# Editing a nanobody against ribonuclease P protein

Target, the ribonuclease P protein component of a Bdellovibrionales bacterium: MSKVVTERFPKTARLLRTSDFSFRPFRRYETASFRIFYTTAGSGRLGLSISKRVLKNASARNRVRRLAREAFRKNRELFAGMDLNVVGRDRLREAWKHLSTKEVASELSDFIAKTR

Starting nanobody, numbered sequentially like the target: QVQLVESGGGLVQSGDSLRLSCTASGRTSDIVLIGWYRQAPGKRRELVADIQSSGTIFYADSVKGRFTISRDNTKDTVYLQMNSLKPEDTAVYYCNALDGITSGDYWGKGTQVTVSS

This is the structural model for those sequences.
């Protein structure tokens, strides 16, 4: 029941569309590299946000986004019925160069195991 | 709520070793990441090493090969073995833990490490 506590929409989170999360509260989960805002009454949509405050270099941000999209795409069945807004955590500042698709997939699997 | 207590800091000479300990207490079952940051005077606090609940380990480039992070799950304790210490390793070392469910970032009070040349 504690997971049903309503959280405010974070101003920095990118919503997928105006109707995406408008009728239900977002839940939140954090992995090593990402803060994940999610709902289980979605249609399999993914939003990705990496702030310039976290990663100044645009190519670094794009690399992390590609890794997350690839992990999501390859594991779409695990995310069935979910909409995710995935926000990069400050840890990425030091860790982004060493992040791999395998590691992102592992973090997303932990998220699924803890939240489904 | 999680509490983190560091120990093991001190004054050592260049080339020496130290082992830091961080013991977690309280509600620790949802900790997904625990590790070490450091902050030298006038510098930003930087990640040194961390370990995920999965066992995945990260080391910053500046410490790779010299420092080893490890975990003793029977004691809720994480260690940082610091070998071949250099004056540039001088900093306050902070334990940090992340709770995946509550999204809580927890910090210890820090332990000073000073490496003389």
């Amino acid at each position: 029941m504690s997971k049903v506590v309503t959280e405010r929409f974070p101003k920095t989170a990118r919503l997928l569309r105006t109707s995406d999360f408008s009728f239900r509260p977002f839940r939140r989960y954090e992995t090593a590299s990402f803060r994940i805002f999610y709902t289980t009454a979605g249609s399999g949509r993914l939003g990705l946000s990496i702030s310039k405050r976290v990663l100044k270099n645009a190519s670094a941000r794009n690399r992390v986004r590609r890794l997350a999209r690839e992990a999501f795409r390859k594991n779409r069945e695990l995310f069935a019925g979910m909409d995710l807004n995935v926000v990069g955590r400050d840890r990425l500042r030091e860790a982004w160069k060493h992040l791999s698709t395998k590691e992102v997939a592992s973090e997303l699997s932990d998220f699924i195991a803890k939240t489904r | 709520q999680v509490q983190l207590v560091e120990s093991g800091g001190g004054l050592v000479q260049s080339g020496d070793s130290l082992r830091l300990s961080c013991t977690a207490s309280g509600r620790t079952s949802d900790i997904v990441l625990i590790g070490w940051y450091r902050q030298a005077p006038g510098k930003r606090r930087e990640l040194v090493a961390d370990i995920q609940s999965s066992g995945t380990i990260f080391y910053a480039d500046s410490v790779k090969g010299r420092f080893t992070i490890s975990r003793d799950n029977t004691k809720d304790t994480v260690y940082l073995q610091m070998n071949s210490l250099k004056p540039e390793d001088t900093a306050v070392y902070y334990c940090n833990a992340l709770d995946g469910i509550t999204s809580g970032d927890y910090w210890g009070k820090g332990t000073q490490v000073t490496v003389s040349s």

All structures and outcomes here come from comparing computer predictions, not from measurement.

## CDR2, CDR3 and the target's arginines

Problem: Round 1 makes Asp50Glu and Thr102Ala in the binder. Asp50 in CDR2 forms a salt bridge with target Arg91, while Thr102 in CDR3 has no steady contact. Do the edits tighten or loosen the modelled complex?

Solution: They loosen it greatly and are discarded. No reliable pose emerges. Glutamate keeps the charge but may be too long for the bridge, though either edit could be responsible.

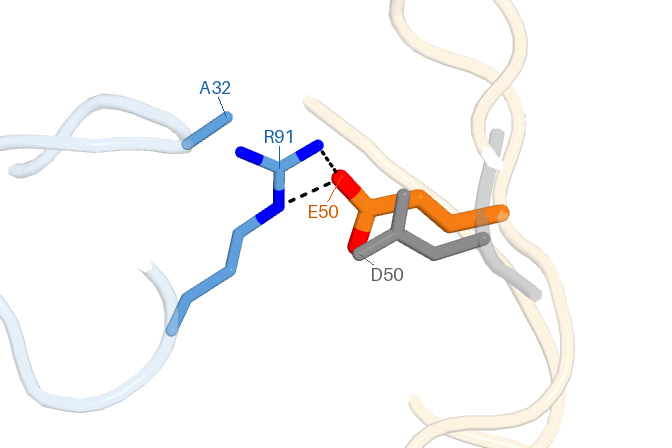
Asp50Glu near target Ala32 and Arg91, with the old side chain gray, the new one orange and target residues blue. Throughout, dashed lines are the polar contacts of just the one model drawn; the text follows the consensus of the predictions, so the two can differ.

Problem: Binder Ser103 in CDR3 rests against target Glu30. How does Ser103Lys look for predicted binding in round 2?

Solution: Promising: it improves, and the edit is kept. Lysine packs against target Arg28 as well as Glu30. Its longer reach may outweigh the like charge of Arg28.

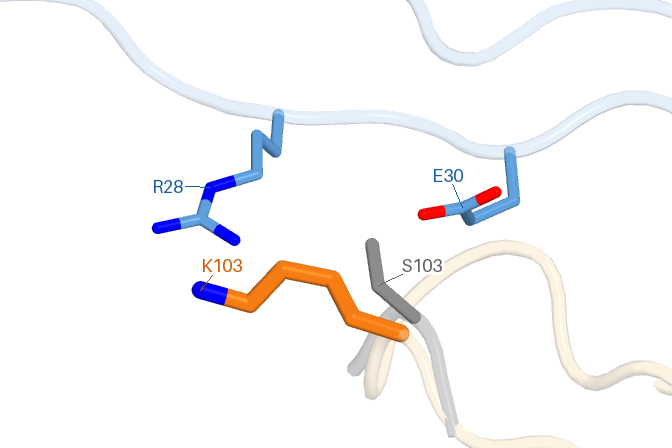
Ser103Lys beside target Arg28 and Glu30.

Problem: Round 3 pairs Ile31Leu, at a CDR1 position without steady contact, with Lys103Ser, removing the lysine that lies against target Arg28 and Glu30. Would dropping this pair mean missing a better predicted binder?

Solution: No, drop it; predicted binding declines sharply. Leu31 makes no steady contact, while Ser103 touches both target residues and hydrogen-bonds to Arg28. Binder Thr56 loses target Glu103, and binder Asp105 nears the like charge of target Glu30, either of which may contribute.

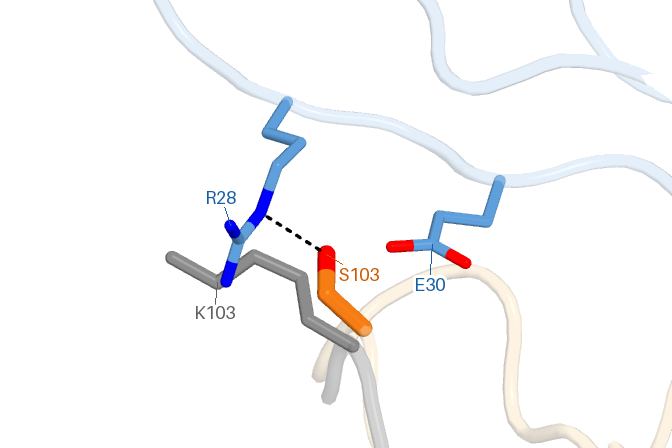
Lys103Ser beside target Arg28 and Glu30.

## The loops around target Tyr29

Problem: Round 4 brings Ser29Asp and Ile101Leu. Binder Ser29 in CDR1 grazes target Lys114, and Ile101 in CDR3 packs against target Tyr29. Do the edits disrupt the predicted association?

Solution: Yes, severely, so neither is kept. The new residues touch the same partners, but the pose shifts. These contacts do not explain the loss.

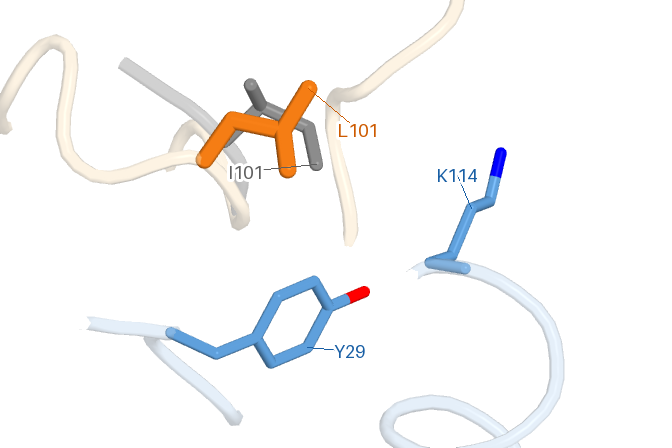
Ile101Leu with target Tyr29 and Lys114.

Problem: Round 5 tries Gln52Gly and Gly100Asn. Binder Gln52 in CDR2 lies against target Ala32, and Gly100 in CDR3 shares a backbone-to-backbone hydrogen bond with target Glu30. Relative to the best design so far, is the variant predicted to be tighter or looser?

Solution: Much looser, and it is set aside. Gly52 has no steady contact. Asn100 packs against and hydrogen-bonds to target Tyr29, but the backbone bond is gone and binder Ile101 loses Tyr29. The new side chain probably cannot repay these losses.

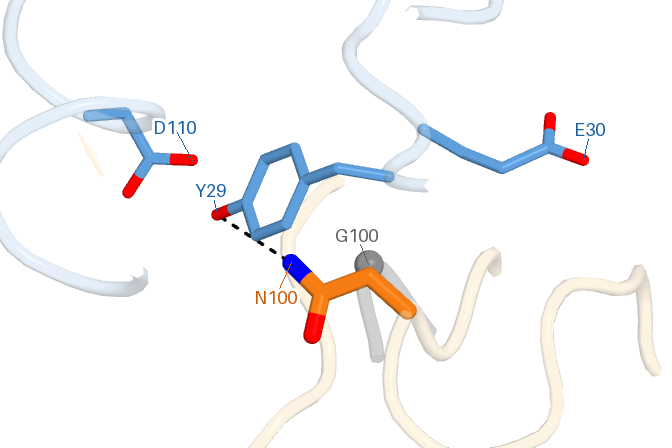
Gly100Asn with target Tyr29, Glu30 and Asp110.

Problem: Neither binder Thr28 in CDR1 nor Ser53 in CDR2 steadily touches the target. Is it true that round 6, Thr28Ile with Ser53Arg, leaves predicted binding unaffected?

Solution: No, it rises, and both edits carry forward. Ile28 has no steady contact, but Arg53 hydrogen-bonds to target Tyr29 and forms a salt bridge with target Asp110, despite the target's positive Lys114 nearby. Binder Asp30 gains target Tyr29 and Lys114, and binder Val32 gains target Thr31, while binder Thr56 loses target Glu103. Arginine's reach is a plausible cause, though the pair shares the credit.

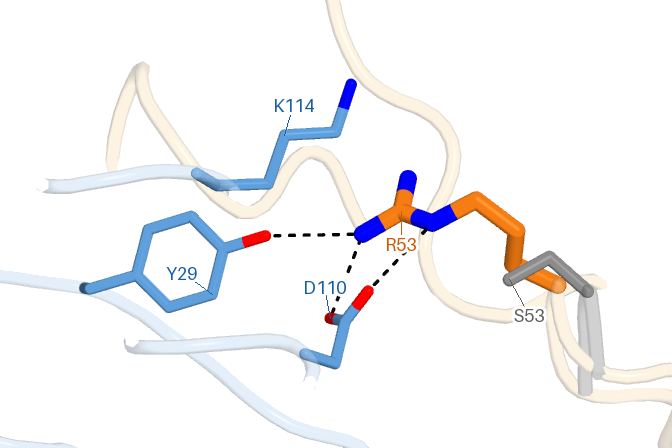
Ser53Arg with target Tyr29, Asp110 and Lys114.

Problem: Round 7 makes Leu33Thr and Ile101Val. Binder Leu33 in CDR1 packs against target Ala32, and Ile101 against target Tyr29. Does the modelled complex tighten or loosen?

Solution: Neither; it is about the same, and the edits are not adopted. Both smaller residues keep their partners, and binder Leu47 gains target Arg91. Shorter branched side chains apparently suffice here.

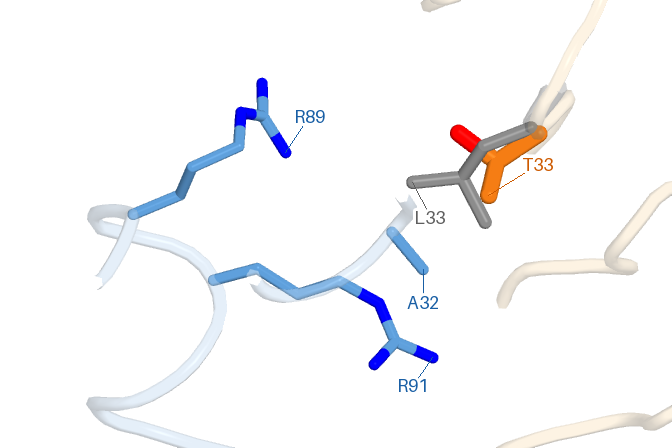
Leu33Thr with target Ala32, Arg89 and Arg91.

Problem: Round 8 makes Gly100Arg alone, at the binder residue whose backbone bonds to target Glu30. How does it look for predicted binding?

Solution: Very poor; it deteriorates steeply, and glycine stays. Arg100 packs against target Tyr29 but loses the backbone bond and sits near positive target Lys114. Binder Asp30 also loses Tyr29 and Lys114. A side chain here probably keeps the loop from fitting closely against the target's strand.

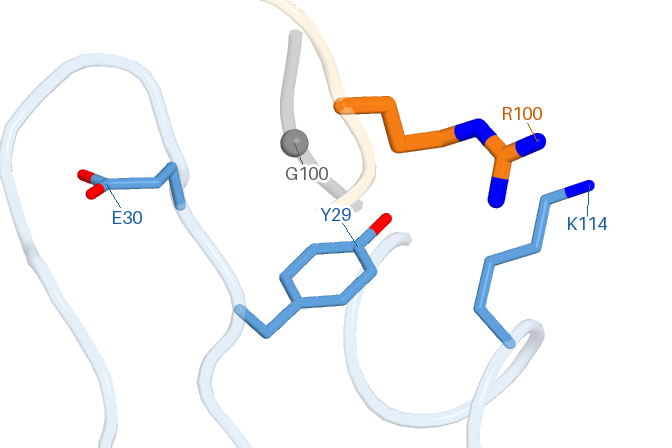
Gly100Arg with target Tyr29, Glu30 and Lys114.

## The CDR2 charges and the CDR3 backbone

Problem: Round 9 combines Asp50Gln and Leu98Gln. Binder Asp50 bridges to target Arg91, and Leu98 in CDR3 packs against target Glu30 and Arg89. Would discarding the pair sacrifice a better predicted binder?

Solution: No; predicted binding falls heavily, so it goes. The model finds no dependable pose. Losing the negative charge, making a packing residue polar, or both could explain this.

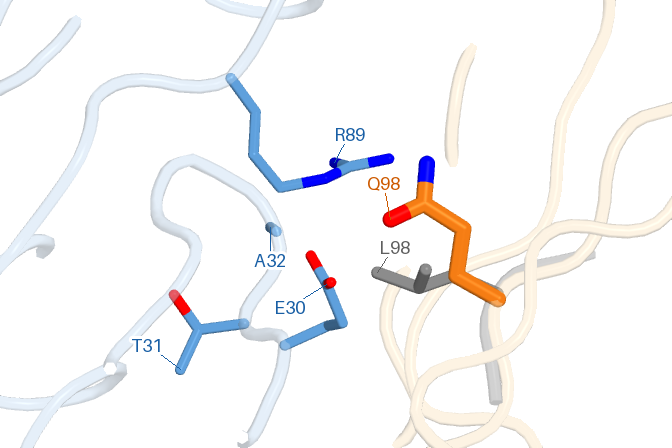
Leu98Gln, laid onto the earlier design's pose, with target Glu30, Thr31, Ala32 and Arg89.

Problem: Round 10 makes Asp50Leu and Arg53Lys. Binder Asp50 pairs with target Arg91, while Arg53 bonds to target Tyr29 and Asp110. Is the modelled association disrupted?

Solution: Yes, badly, and both edits are rejected. Again the pose is uncertain. Leucine cannot form a salt bridge, and lysine offers fewer hydrogen bonds than arginine. All three such failures involve Asp50, which suggests it anchors the binder, although it is never edited alone.

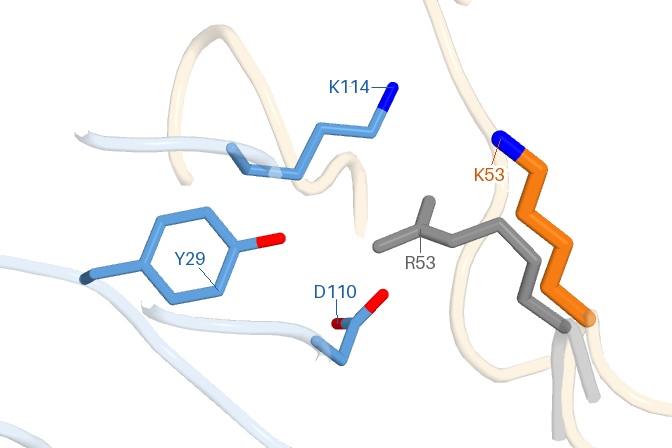
Arg53Lys, laid onto the earlier design's pose, with target Tyr29, Asp110 and Lys114.

Problem: Round 11 pairs Gln52Asn with Gly100Asn, changing the binder residues that touch target Ala32 and bond to the backbone of target Glu30. Is the predicted complex tighter or looser than with the best design so far?

Solution: Far looser, so nothing changes. Asn52 has no steady contact. Asn100 packs against target Tyr29 and Glu30 and hydrogen-bonds to the latter's backbone, and binder Lys103 bonds to the backbone of target Arg28. Yet binder Asp30 and Ile101 both lose Tyr29, and Asp30 loses its packing against target Lys114. The new contacts seem a poor substitute for the original fit.

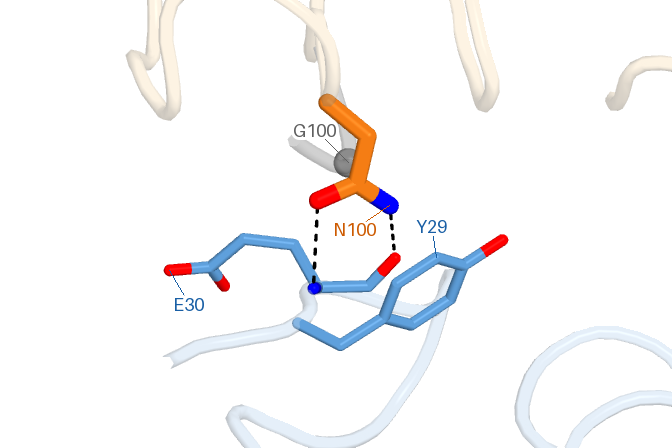
Gly100Asn beside target Tyr29 and Glu30.

Problem: Round 12 tests Gly100Met alone, again at the binder's backbone link to target Glu30. Is it true that predicted binding is unaffected?

Solution: No, it drops greatly, and the edit is discarded. The pose shifts, placing Met100 against target Thr18, Phe21 and Asn85, with a backbone hydrogen bond to Thr18. Binder Asp30 loses target Tyr29 and Lys114. Since neutral methionine fares badly too, the trouble is probably bulk or backbone shape more than charge.

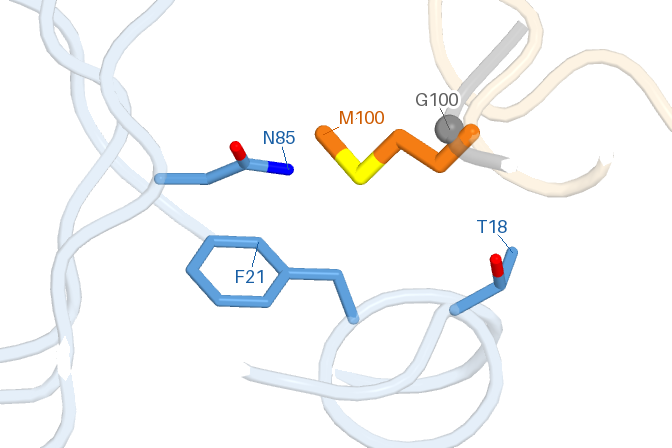
Gly100Met with target Thr18, Phe21 and Asn85, the old binder laid onto the new pose.

## The target's Arg28 to Glu30 strand and its neighbors

Problem: Round 13 repeats Ile31Leu and Lys103Ser, now alongside Ile28 and Arg53. Binder Ile31 has no steady contact, and Lys103 now only brushes target Arg28. Does the modelled complex tighten or loosen?

Solution: It tightens, and both edits are kept. Leu31 still lacks steady contact, and Ser103 just brushes Arg28. Binder Thr56 regains target Glu103, but binder Asp30 loses target Tyr29 and Lys114, and binder Asp105 nears target Glu30. These mixed changes do not clearly explain the gain. Lysine may simply have less to offer than in round 3, so the same edits can fare differently in a new background.

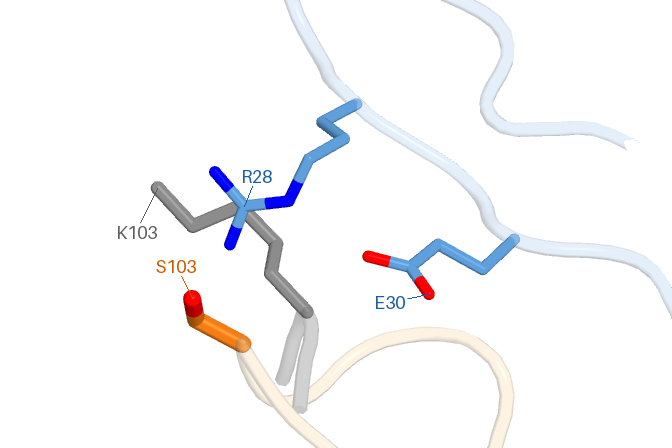
Lys103Ser with target Arg28 and Glu30.

Problem: Round 14 makes Gly100Val and Ser103Glu. Binder Gly100 bonds to the backbone of target Glu30, and Ser103 lightly touches target Arg28. How does the pair look for predicted binding?

Solution: Very poor, and it is dropped. The pose moves, leaving Val100 grazing target Ser19 and Glu103 of the binder against target Thr18. Binder Arg53 and Ile101 lose target Tyr29, and binder Thr56 loses target Glu103. This fits the other Gly100 replacements, though the glutamate may contribute.

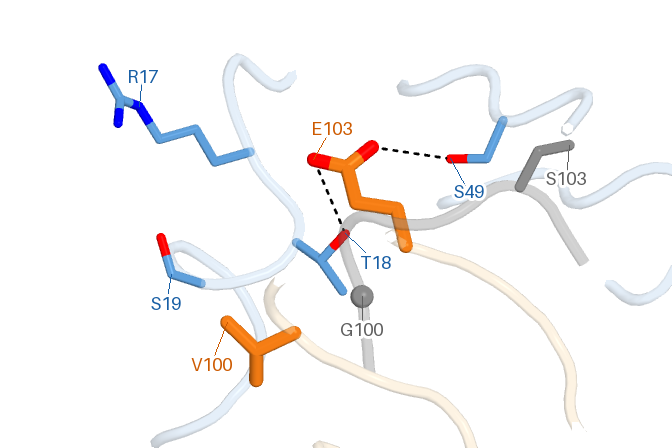
Ser103Glu and Gly100Val with target Arg17, Thr18, Ser19 and Ser49, the old binder laid onto the new pose.

Problem: Round 15 tries Leu98Phe and Ser103Asn. Binder Leu98 lies against target Glu30 and Arg89, and Ser103 skims target Arg28. Would leaving them out mean missing a better predicted binder?

Solution: No, leave them out; predicted binding declines. Phe98 keeps both partners and adds target Thr31, Asn103 packs against Arg28, and binder Leu33 gains target Arg91. Binder Thr56, however, loses target Glu103. The larger residues may nudge the binder out of place, so more contact need not mean a better fit.

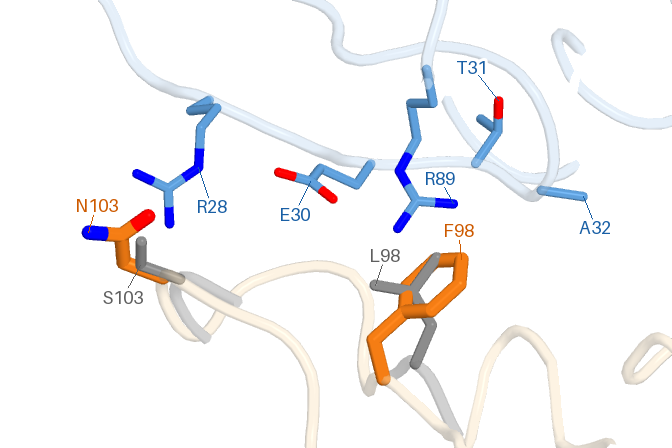
Leu98Phe and Ser103Asn with target Arg28, Glu30, Thr31, Ala32 and Arg89.

Problem: Round 16 makes Arg53Tyr. Binder Arg53 bonds to target Tyr29 and Asp110 and packs against target Lys114. Does the edit disrupt the predicted association?

Solution: Yes, it weakens it, and arginine stays. Tyr53 makes no steady contact. This single edit suggests that arginine's bonds are worth more than any repulsion from Lys114.

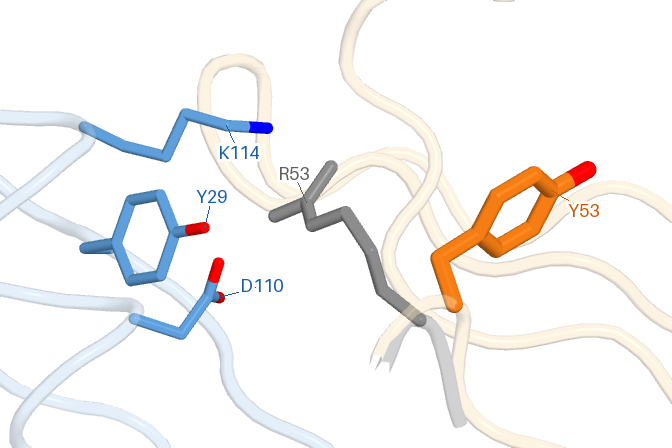
Arg53Tyr with target Tyr29, Asp110 and Lys114.

## What the target wants from a binder

The overall best design comes from round 13 and carries Thr28Ile, Ile31Leu and Ser53Arg, with position 103 back to serine. It is predicted to bind far better than the start, with a confidently modelled interface.

Its sequence: QVQLVESGGGLVQSGDSLRLSCTASGRISDLVLIGWYRQAPGKRRELVADIQRSGTIFYADSVKGRFTISRDNTKDTVYLQMNSLKPEDTAVYYCNALDGITSGDYWGKGTQVTVSS

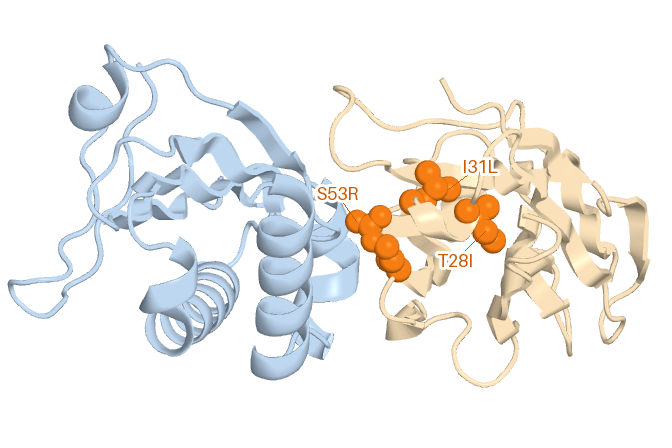
The final complex, with the target pale blue, the binder pale orange and side chains that differ from the start as orange spheres.

The predictions favor glycine at binder position 100, pairing with the backbone of target Glu30, and a long, positive arginine at 53, reaching target Asp110 and Tyr29. They also favor keeping Asp50 opposite target Arg91, Gln52 against target Ala32, and a medium aliphatic Leu98 against target Glu30 and Arg89, although these three are only edited in pairs.

Binder positions 33 and 101 tolerate threonine and valine together, and the choice between lysine and serine at 103 appears to depend on context. The unedited binder residues Leu47, Phe58 and Asp61 meet the target's helix at Glu94, Ala95 and His98, while binder Asp105 bridges to target Arg89.

The predictions argue most strongly against adding a side chain at 100 or disturbing Asp50, and also against giving up Arg53. New contacts that displace the existing ones around target Tyr29 and Glu30 are best avoided.